The target is a DUF1450 domain-containing protein from Thermoprotei: MKIKILCSDKYWCYTLSSWVYEVKDLIESEFSDDVEVFEETCSDCEDTQLYINGELVLIGIPSEEGYLLEIIRKYLRSRGTT

The starting binder is an antibody Fv, with each chain numbered sequentially: VH: QVQLVQSGAEVKKPGSSVKVSCKASGYLFTVYYLHWVRQAPGQGLEWMGWIYPKDGGTQYNEKFKGRVTITADKSTSTAYMELSSLRSEDTAVYYCARFSNKRSYWGQGTTVTVSS VL: DIQMTQSPSSLSASVGDRVTITCKASQNVRNFLAWYQQKPGKAPKSLISSATRLDSGVPSRFSGSGSGTDFTLTISSLQPEDFATYFCQQHFSSVNTFGQGTKVEIK

Here is the predicted structure of the unmutated complex.
């Protein structure tokens, strides 16, 4: 799966990226899929955003990395993954 | 295991510079902030700045602007903090740290003594 | 910069006491607040992340509460090993700041 972080500002971009890497191995194991992480700068975006496989999943920054993990799980489970 | 191992204690004269190293292991060095925090004797923790090693992005405490430089060498997974124009009030223990929402990882600390 | 103000600066308490330490931010930091414990001669140790999340291996007598600007660290039943200095830290801003610390002394 491809996780894209659309970066409105460097600080939040770095923060969200580090949280994705913190949970990366767990997601890969749980859903039997490789996770590729991409960052893209968006100078006119108001908020940093997270996309999974081209779909917008999150606008802004979740309160903690554990909440990010649950957001990713809910998205992937809604797509009928095993 | 995540480890942060710092360089040894230093004794410096006023007006000189010090460069403290922090070697990281057990995690992907490039995609996590690495922070520098100091503590003068009997005082609180003072945040100095962070680096994001992937692109070398930094942020500094304005108190130290012009005197502190934080760098990283991705090939050795080592961060550096250089403090110039040293004064006696720069006598402190200097820590590197990686913060996360599960726990923090701290180096052992580097004592820098600025003798007059 | 976001200023972090801790209260009290120091306190003395007995084993078994409930201890409360507060931290006030000069601006809204949401829940981007951490609590640290530091013993003499040691590096700080994280206790609480995200204002309320107990870090791994931290005893359950420690708890954090609050959001926005007003935060509290509570030790429900003080133990001899809790003699230490406690710091709050905000990381909502790219310019991080620590509170000045609260020294807890055991009577």
């Amino acid at each position: 799966m491809k996780i894209k972080i659309l970066c409105s500002d460097k600080y939040w971009c770095y923060t969200l990226s580090s949280w994705v890497y913190e949970v990366k191995d767990l997601i890969e194991s749980e859903f039997s899929d490789d996770v590729e992480v991409f960052e893209e700068t968006c100078s006119d975006c108001e908020d940093t955003q997270l996309y999974i496989n081209g779909e917008l999943v999150l606008i802004g920054i979740p309160s903690e990395e554990g909440y990010l993990l649950e957001i990713i799980r809910k998205y992937l489970r809604s797509r009928g993954t095993t | 295991q995540v480890q942060l191992v710092q360089s040894g204690a230093e004794v410096k004269k006023p007006g000189s510079s010090v460069k403290v190293s922090c070697k990281a292991s057990g995690y992907l060095f490039t995609v996590y902030y690495l922070h520098w925090v100091r503590q003068a004797p009997g005082q609180g923790l003072e945040w100095m700045g962070w680096i994001y090693p992937k692109d070398g992005g930094t942020q500094y405490n304005e108190k130290f602007k012009g005197r502190v430089t934080i760098t990283a060498d991705k090939s050795t997974s080592t961060a550096y903090m250089e403090l110039s124009s040293l004064r006696s009030e720069d006598t402190a223990v200097y820590y590197c740290a990686r913060f996360s929402n599960k726990r923090s990882y701290w180096g052992q600390g580097t004592t820098v003594t600025v003798s007059s | 910069d976001i200023q972090m103000t801790q209260s009290p600066s120091s306190l003395s308490a007995s084993v078994g006491d409930r201890v409360t330490i507060t931290c006030k931010a000069s601006q809204n930091v949401r829940n981007f607040l951490a609590w640290y414990q530091q013993k003499p001669g040691k590096a700080p140790k994280s206790l609480i992340s995200s204002a309320t999340r107990l870090d791994s291996g931290v005893p359950s007598r420690f708890s954090g509460s609050g959001s926005g600007t007003d935060f509290t660290l509570t030790i429900s039943s003080l133990q001899p090993e809790d003699f230490a200095t406690y710091f709050c830290q905000q990381h909502f801003s790219s310019v991080n700041t620590f509170g000045q610390g609260t020294k807890v002394e055991i009577k």

The site centers on a helical stretch of the target rich in aromatic residues: Y11, W12, Y14, W19 and Y21. Around them lie a loop from I61 to E64 and the acidic side chains of E22, E39 and E65. The heavy chain covers Y11, Y14, Y21 and E22 and reaches E39, while the light chain meets Y11, W12, W19 and the loop. All structures and binding outcomes here are computed, and none is measured. Each mutant is compared with the running best, which at first is the starting design.

Does W to V at heavy-chain position 50, together with F to W at light-chain position 32, do anything to binding? Yes, the pair is predicted to weaken it. In the running best, heavy-chain W50 lies against target Y11 and Y14, and light-chain F32 against target W12 and W19. The mutant has no reliable pose, so its contacts are unknown. Valine may cover too little aromatic surface, or tryptophan may crowd its neighbors, but the two effects cannot be separated.

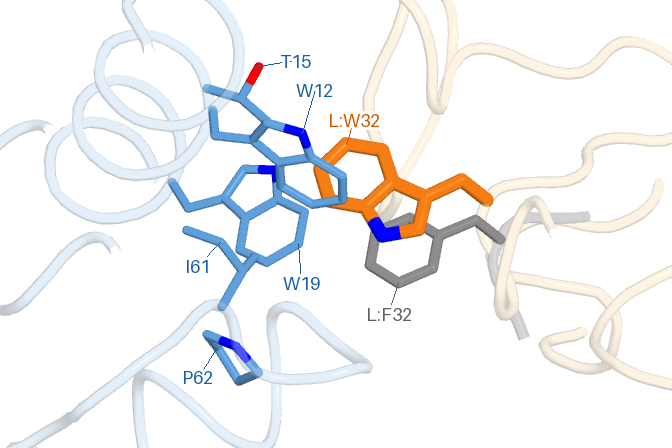
F to W at light-chain position 32, with the old side chain gray, the new one orange, and target residues including W12 and W19 blue. Dashes in these pictures mark polar contacts in a single prediction; the description keeps to bonds found in a majority of the models.

Does S to G at light-chain position 94 compromise binding? Yes, predicted binding suffers. This CDR-L3 serine rests against target Y11, and with glycine the antibody cannot be placed with confidence. Losing the side chain may both remove a small contact and loosen the loop.

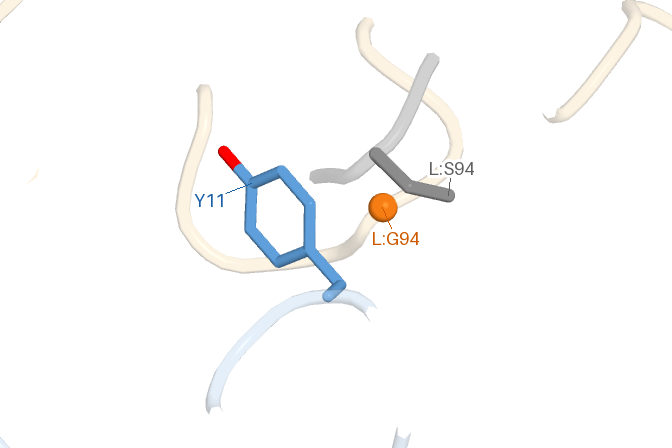
S to G at light-chain position 94, beside target Y11.

Would K to F at heavy-chain position 54, with V to T at light-chain position 95, count as affinity maturation? No, modelled affinity erodes sharply. Heavy-chain K54 forms a salt bridge with target E39, whereas light-chain V95 makes no lasting contact. No trustworthy pose emerges for the mutant. Phenylalanine cannot pair with a carboxylate, which is a plausible cost, though the threonine could also disturb CDR-L3.

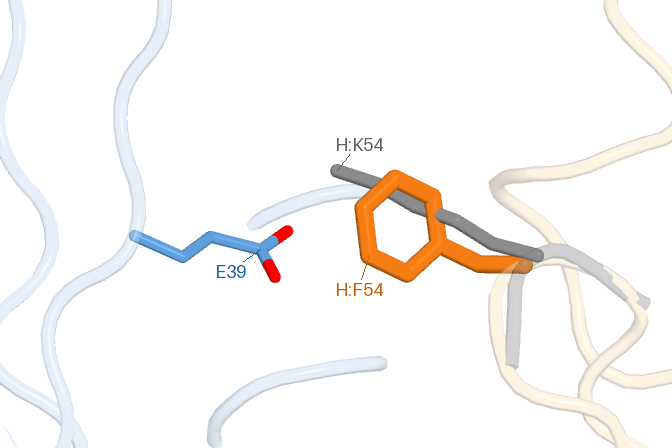
K to F at heavy-chain position 54, overlaid on the earlier pose near target E39.

Does K to A at heavy-chain position 102 affect binding at all? Yes, computed binding weakens, and the pose becomes uncertain. This CDR-H3 lysine only grazes target E65, so direct contact explains little. Its positive charge may help near an acidic patch even without a salt bridge.

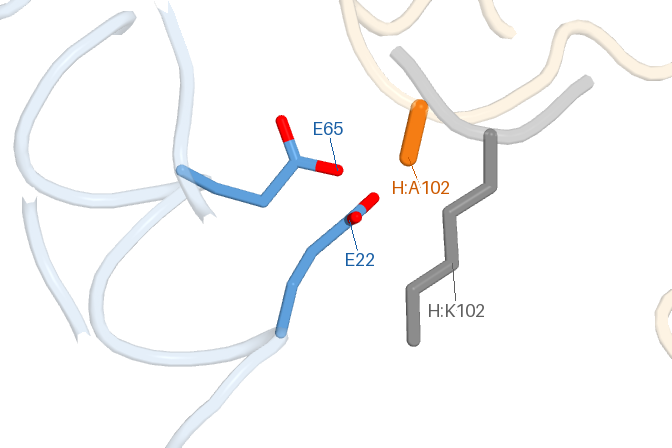
K to A at heavy-chain position 102, with target E22 and E65.

Is binding compromised by F to L at light-chain position 32? Yes, and the predicted loss is large. The phenylalanine ring sits against two target tryptophans, W12 and W19, and the leucine mutant finds no dependable pose. Leucine is also hydrophobic, so the size and flat shape of the ring probably matter here.

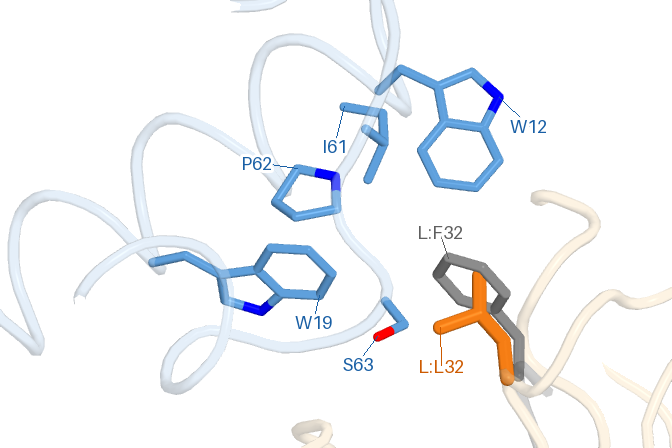
F to L at light-chain position 32, with target W12, W19 and I61 to S63.

Would R to M at light-chain position 53, with N to H at light-chain position 96, be considered affinity-maturing? Yes, predicted affinity improves, and this mutant becomes the running best. Light-chain R53 gives up its salt bridge with target E64, which methionine only brushes. At position 96, asparagine scarcely reaches target Y11, but histidine hydrogen-bonds to it.

Elsewhere, heavy-chain Y52 gains a hydrogen bond to target E39 as heavy-chain K54 loses its salt bridge there. Heavy-chain N101 now meets target W19, and light-chain F32 meets target S63. The histidine's bond is an appealing explanation, but this mutant alone cannot assign the credit.

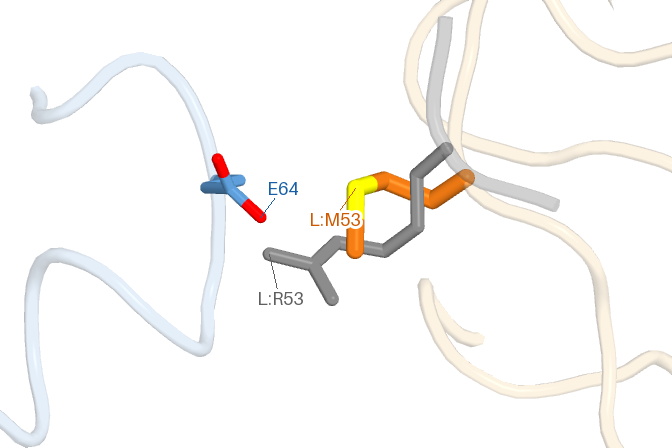
R to M at light-chain position 53, beside target E64.

Does Y to E at heavy-chain position 33 do anything to binding? Yes, it is expected to weaken it. This CDR-H1 tyrosine lies against target Y11, Y14 and T15, with hydrogen bonds to the backbone of Y11 and T15 and to the T15 side chain. The mutant docks differently, its glutamate bonding to the backbone and side chain of target S63. A charged carboxylate seems poorly suited to the original aromatic surroundings.

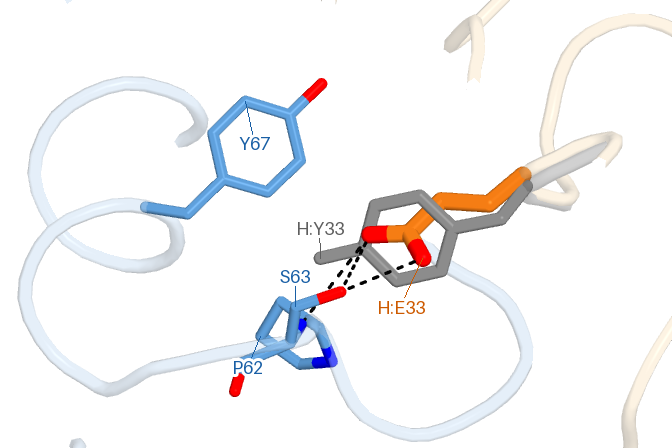
Y to E at heavy-chain position 33, with the old binder overlaid on the mutant's pose near target P62, S63 and Y67.

Does Y to M at heavy-chain position 33 compromise binding? It doesn't; predicted binding strengthens, and the change joins the running best. Methionine keeps the contacts with target Y11 and Y14 but gives up T15 and all the tyrosine's hydrogen bonds. Light-chain F32 also leaves target S63. Those losses do not explain a gain, but a flexible nonpolar chain may fit between the two target rings more comfortably.

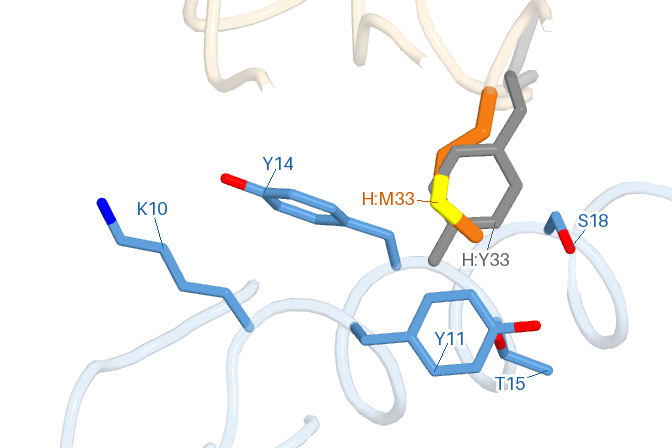
Y to M at heavy-chain position 33, with target residues including Y11, Y14 and T15.

Would going back from M to R at light-chain position 53 mature affinity? No, computed affinity stays about flat, so methionine remains. In the running best it rests against target E64, while the restored arginine hardly reaches that residue and forms no salt bridge. Heavy-chain D55 also comes close to the like charge of target E39. The indifference at position 53 suggests that light-chain H96 supplies the earlier gain, although the background now includes heavy-chain M33.

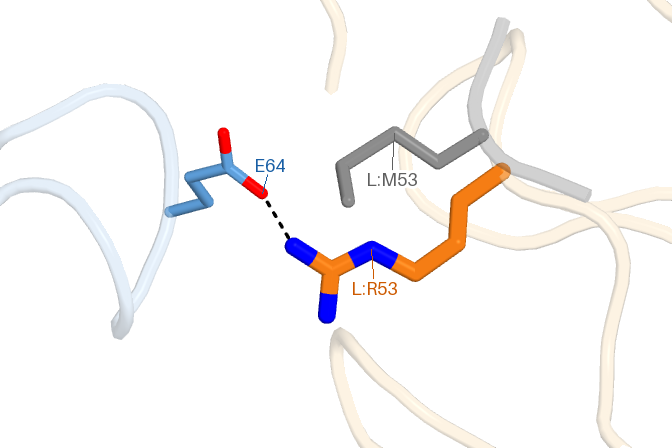
M to R at light-chain position 53, beside target E64.

Does Y to K at heavy-chain position 52 make any difference to binding? Yes, it greatly weakens it in the prediction. This CDR-H2 tyrosine lies against target Y14 and E39 and hydrogen-bonds to E39. Lysine might seem a natural partner for that glutamate, yet the mutant has no credible pose. A positive charge apparently cannot replace a ring and hydroxyl that serve both neighbors.

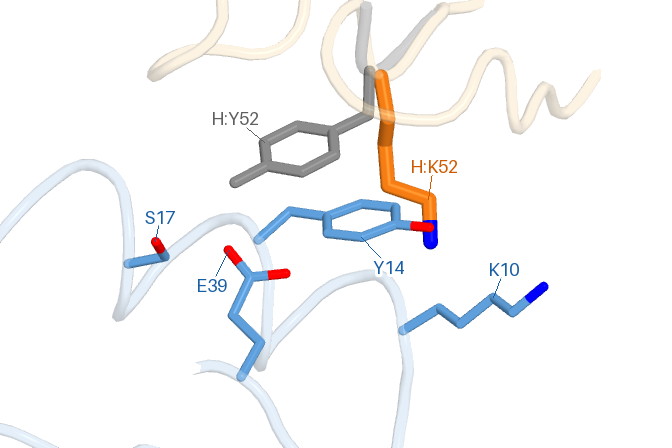
Y to K at heavy-chain position 52, overlaid on the earlier pose with target K10, Y14, S17 and E39.

Is binding compromised by W to I at heavy-chain position 50 together with Y to R at heavy-chain position 52? Yes, modelled binding falls steeply, and the placement is unresolved. The pair removes two rings that border target Y14, one also meeting Y11 and the other E39. Lost aromatic contact is a likely cause, but this mutant does not show how much each change costs.

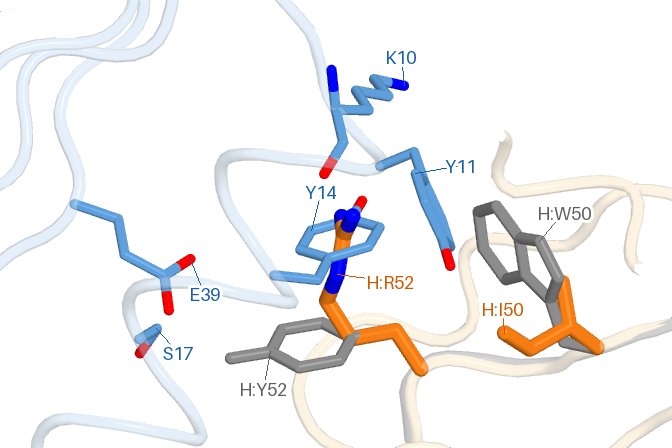
W to I at heavy-chain position 50 and Y to R at heavy-chain position 52, overlaid on the earlier pose with target residues including Y11, Y14 and E39.

Would Y to R at heavy-chain position 52 alone be an affinity-maturing change? No, predicted affinity erodes severely, again without a reliable pose. Like lysine, arginine seems unable to stand in for the tyrosine against target Y14 and E39. Since this change is enough for a large loss, the preceding double mutant says little about isoleucine at position 50.

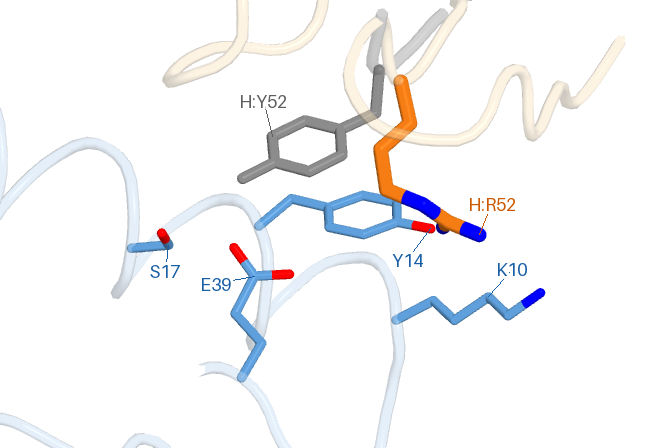
Y to R at heavy-chain position 52, overlaid on the earlier pose with target K10, Y14, S17 and E39.

Does M to F at heavy-chain position 33, with N to S at light-chain position 31, do anything to binding? Yes, computed binding weakens. Phenylalanine keeps methionine's contacts with target Y11 and Y14 and adds T15. Light-chain N31 touches target S63 and hydrogen-bonds to its backbone, whereas the shorter serine has no stable contact. Two heavy-chain hydrogen bonds also disappear, from Y32 to target E22 and from Y52 to target E39. The rigid ring may shift its neighbors, or the serine may release the target's loop; neither change is tested alone.

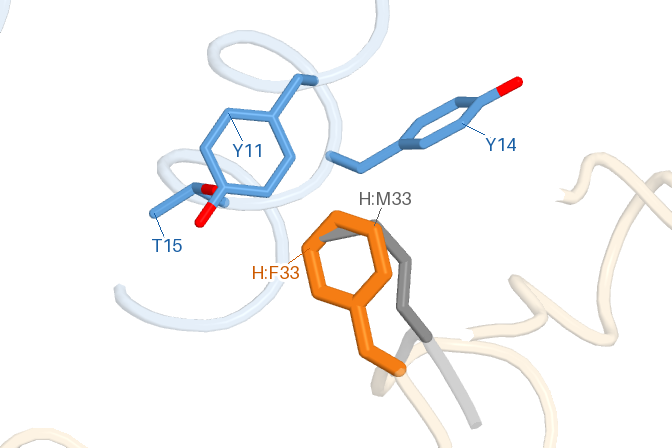
M to F at heavy-chain position 33, with target Y11, Y14 and T15.

Does N to G at heavy-chain position 101 compromise binding? It doesn't; binding is predicted to strengthen, and this mutant becomes the running best. The asparagine lies against target W19 and E64 and hydrogen-bonds to the backbone of S63. Glycine only skims target W19, E22 and E65, and light-chain N31 loses its own bond to S63. However, the backbone of neighboring heavy-chain K102 gains a hydrogen bond to target E65. Glycine's small size and flexibility may let CDR-H3 settle into a better position.

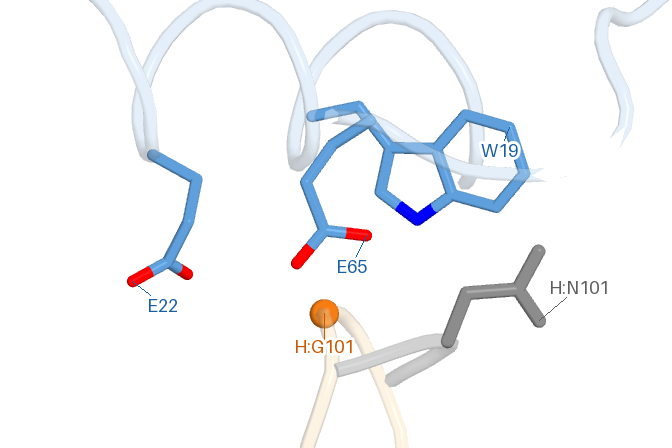
N to G at heavy-chain position 101, with the old binder overlaid on the mutant's pose near target W19, E22 and E65.

Would F to Y at light-chain position 92 count as affinity maturation? No, expected affinity is essentially unchanged, so phenylalanine stays. Either ring rests against target W12, and the added hydroxyl finds no hydrogen-bond partner on the target. The shared ring appears to provide the contact.

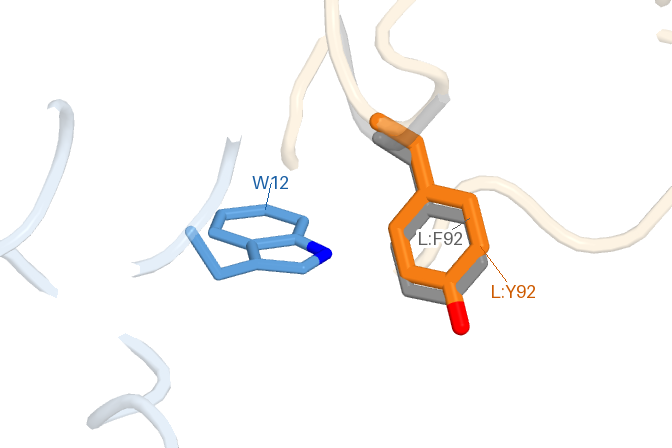
F to Y at light-chain position 92, beside target W12.

Does Y to G at heavy-chain position 32 affect binding at all? Yes, predicted binding becomes much weaker. The tyrosine lies against target S18 and hydrogen-bonds to target E22, while glycine keeps only a faint touch on S18. Heavy-chain Y52 also loses its close fit against target E39, and light-chain F32 loses target W19. New hydrogen bonds form from heavy-chain V31 to target S18 and from heavy-chain S100 and G101 to target E65, but they do not compensate. The tyrosine probably helps hold the wider interface in place.

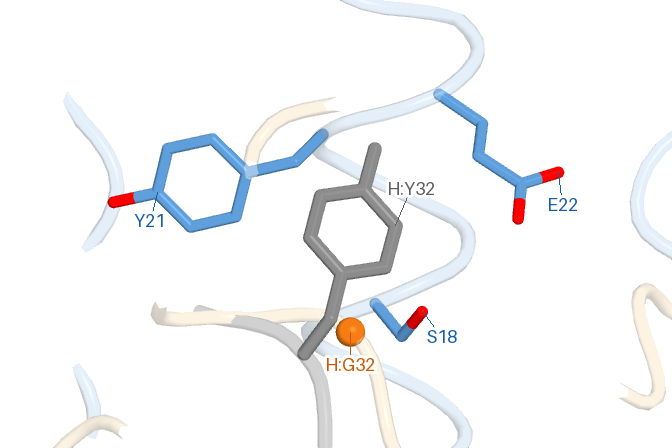
Y to G at heavy-chain position 32, with target S18, Y21 and E22.

The best design overall carries Y to M at position 33 and N to G at position 101 in the heavy chain, with R to M at position 53 and N to H at position 96 in the light chain. It is predicted to bind far better than the starting design, with a confidently modelled interface.

Its sequence is: VH: QVQLVQSGAEVKKPGSSVKVSCKASGYLFTVYMLHWVRQAPGQGLEWMGWIYPKDGGTQYNEKFKGRVTITADKSTSTAYMELSSLRSEDTAVYYCARFSGKRSYWGQGTTVTVSS VL: DIQMTQSPSSLSASVGDRVTITCKASQNVRNFLAWYQQKPGKAPKSLISSATMLDSGVPSRFSGSGSGTDFTLTISSLQPEDFATYFCQQHFSSVHTFGQGTKVEIK

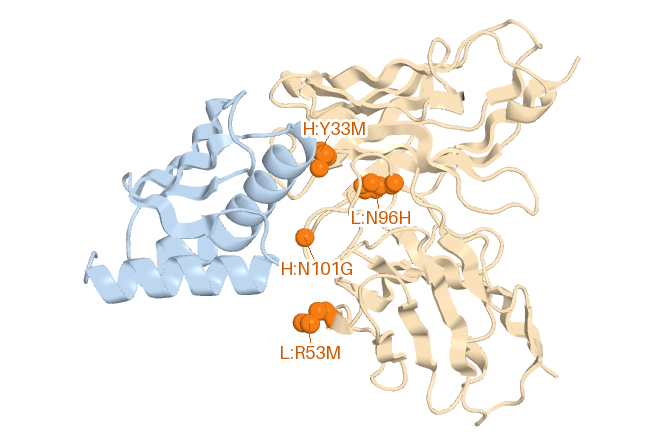
The final complex, with the target pale blue, the binder pale orange, and side chains that differ from the start as orange spheres.

What does this target want from a binder? The predictions favor aromatic side chains at heavy-chain Y52, against target Y14 and E39; at heavy-chain Y32, against target S18 and E22; and at light-chain F32, against target W12 and W19. Target Y11 and Y14 suit flexible, nonpolar methionine at heavy-chain position 33, alongside heavy-chain W50, whose role is never isolated. Light-chain H96 and S94 further surround target Y11, and either phenylalanine or tyrosine serves at light-chain position 92.

Near target E65, the predictions favor glycine at heavy-chain position 101 followed by lysine at 102. Heavy-chain R98 and K54 form salt bridges with target E22 and E39 in the final model, and heavy-chain L28 and V31 cover target Y21, though none of these is tested alone. Light-chain position 53 accepts methionine or arginine. The changes to avoid are a positive charge in place of heavy-chain Y52, glutamate at heavy-chain position 33, leucine in place of light-chain F32, and stripping back the side chains of heavy-chain Y32, heavy-chain K102 or light-chain S94.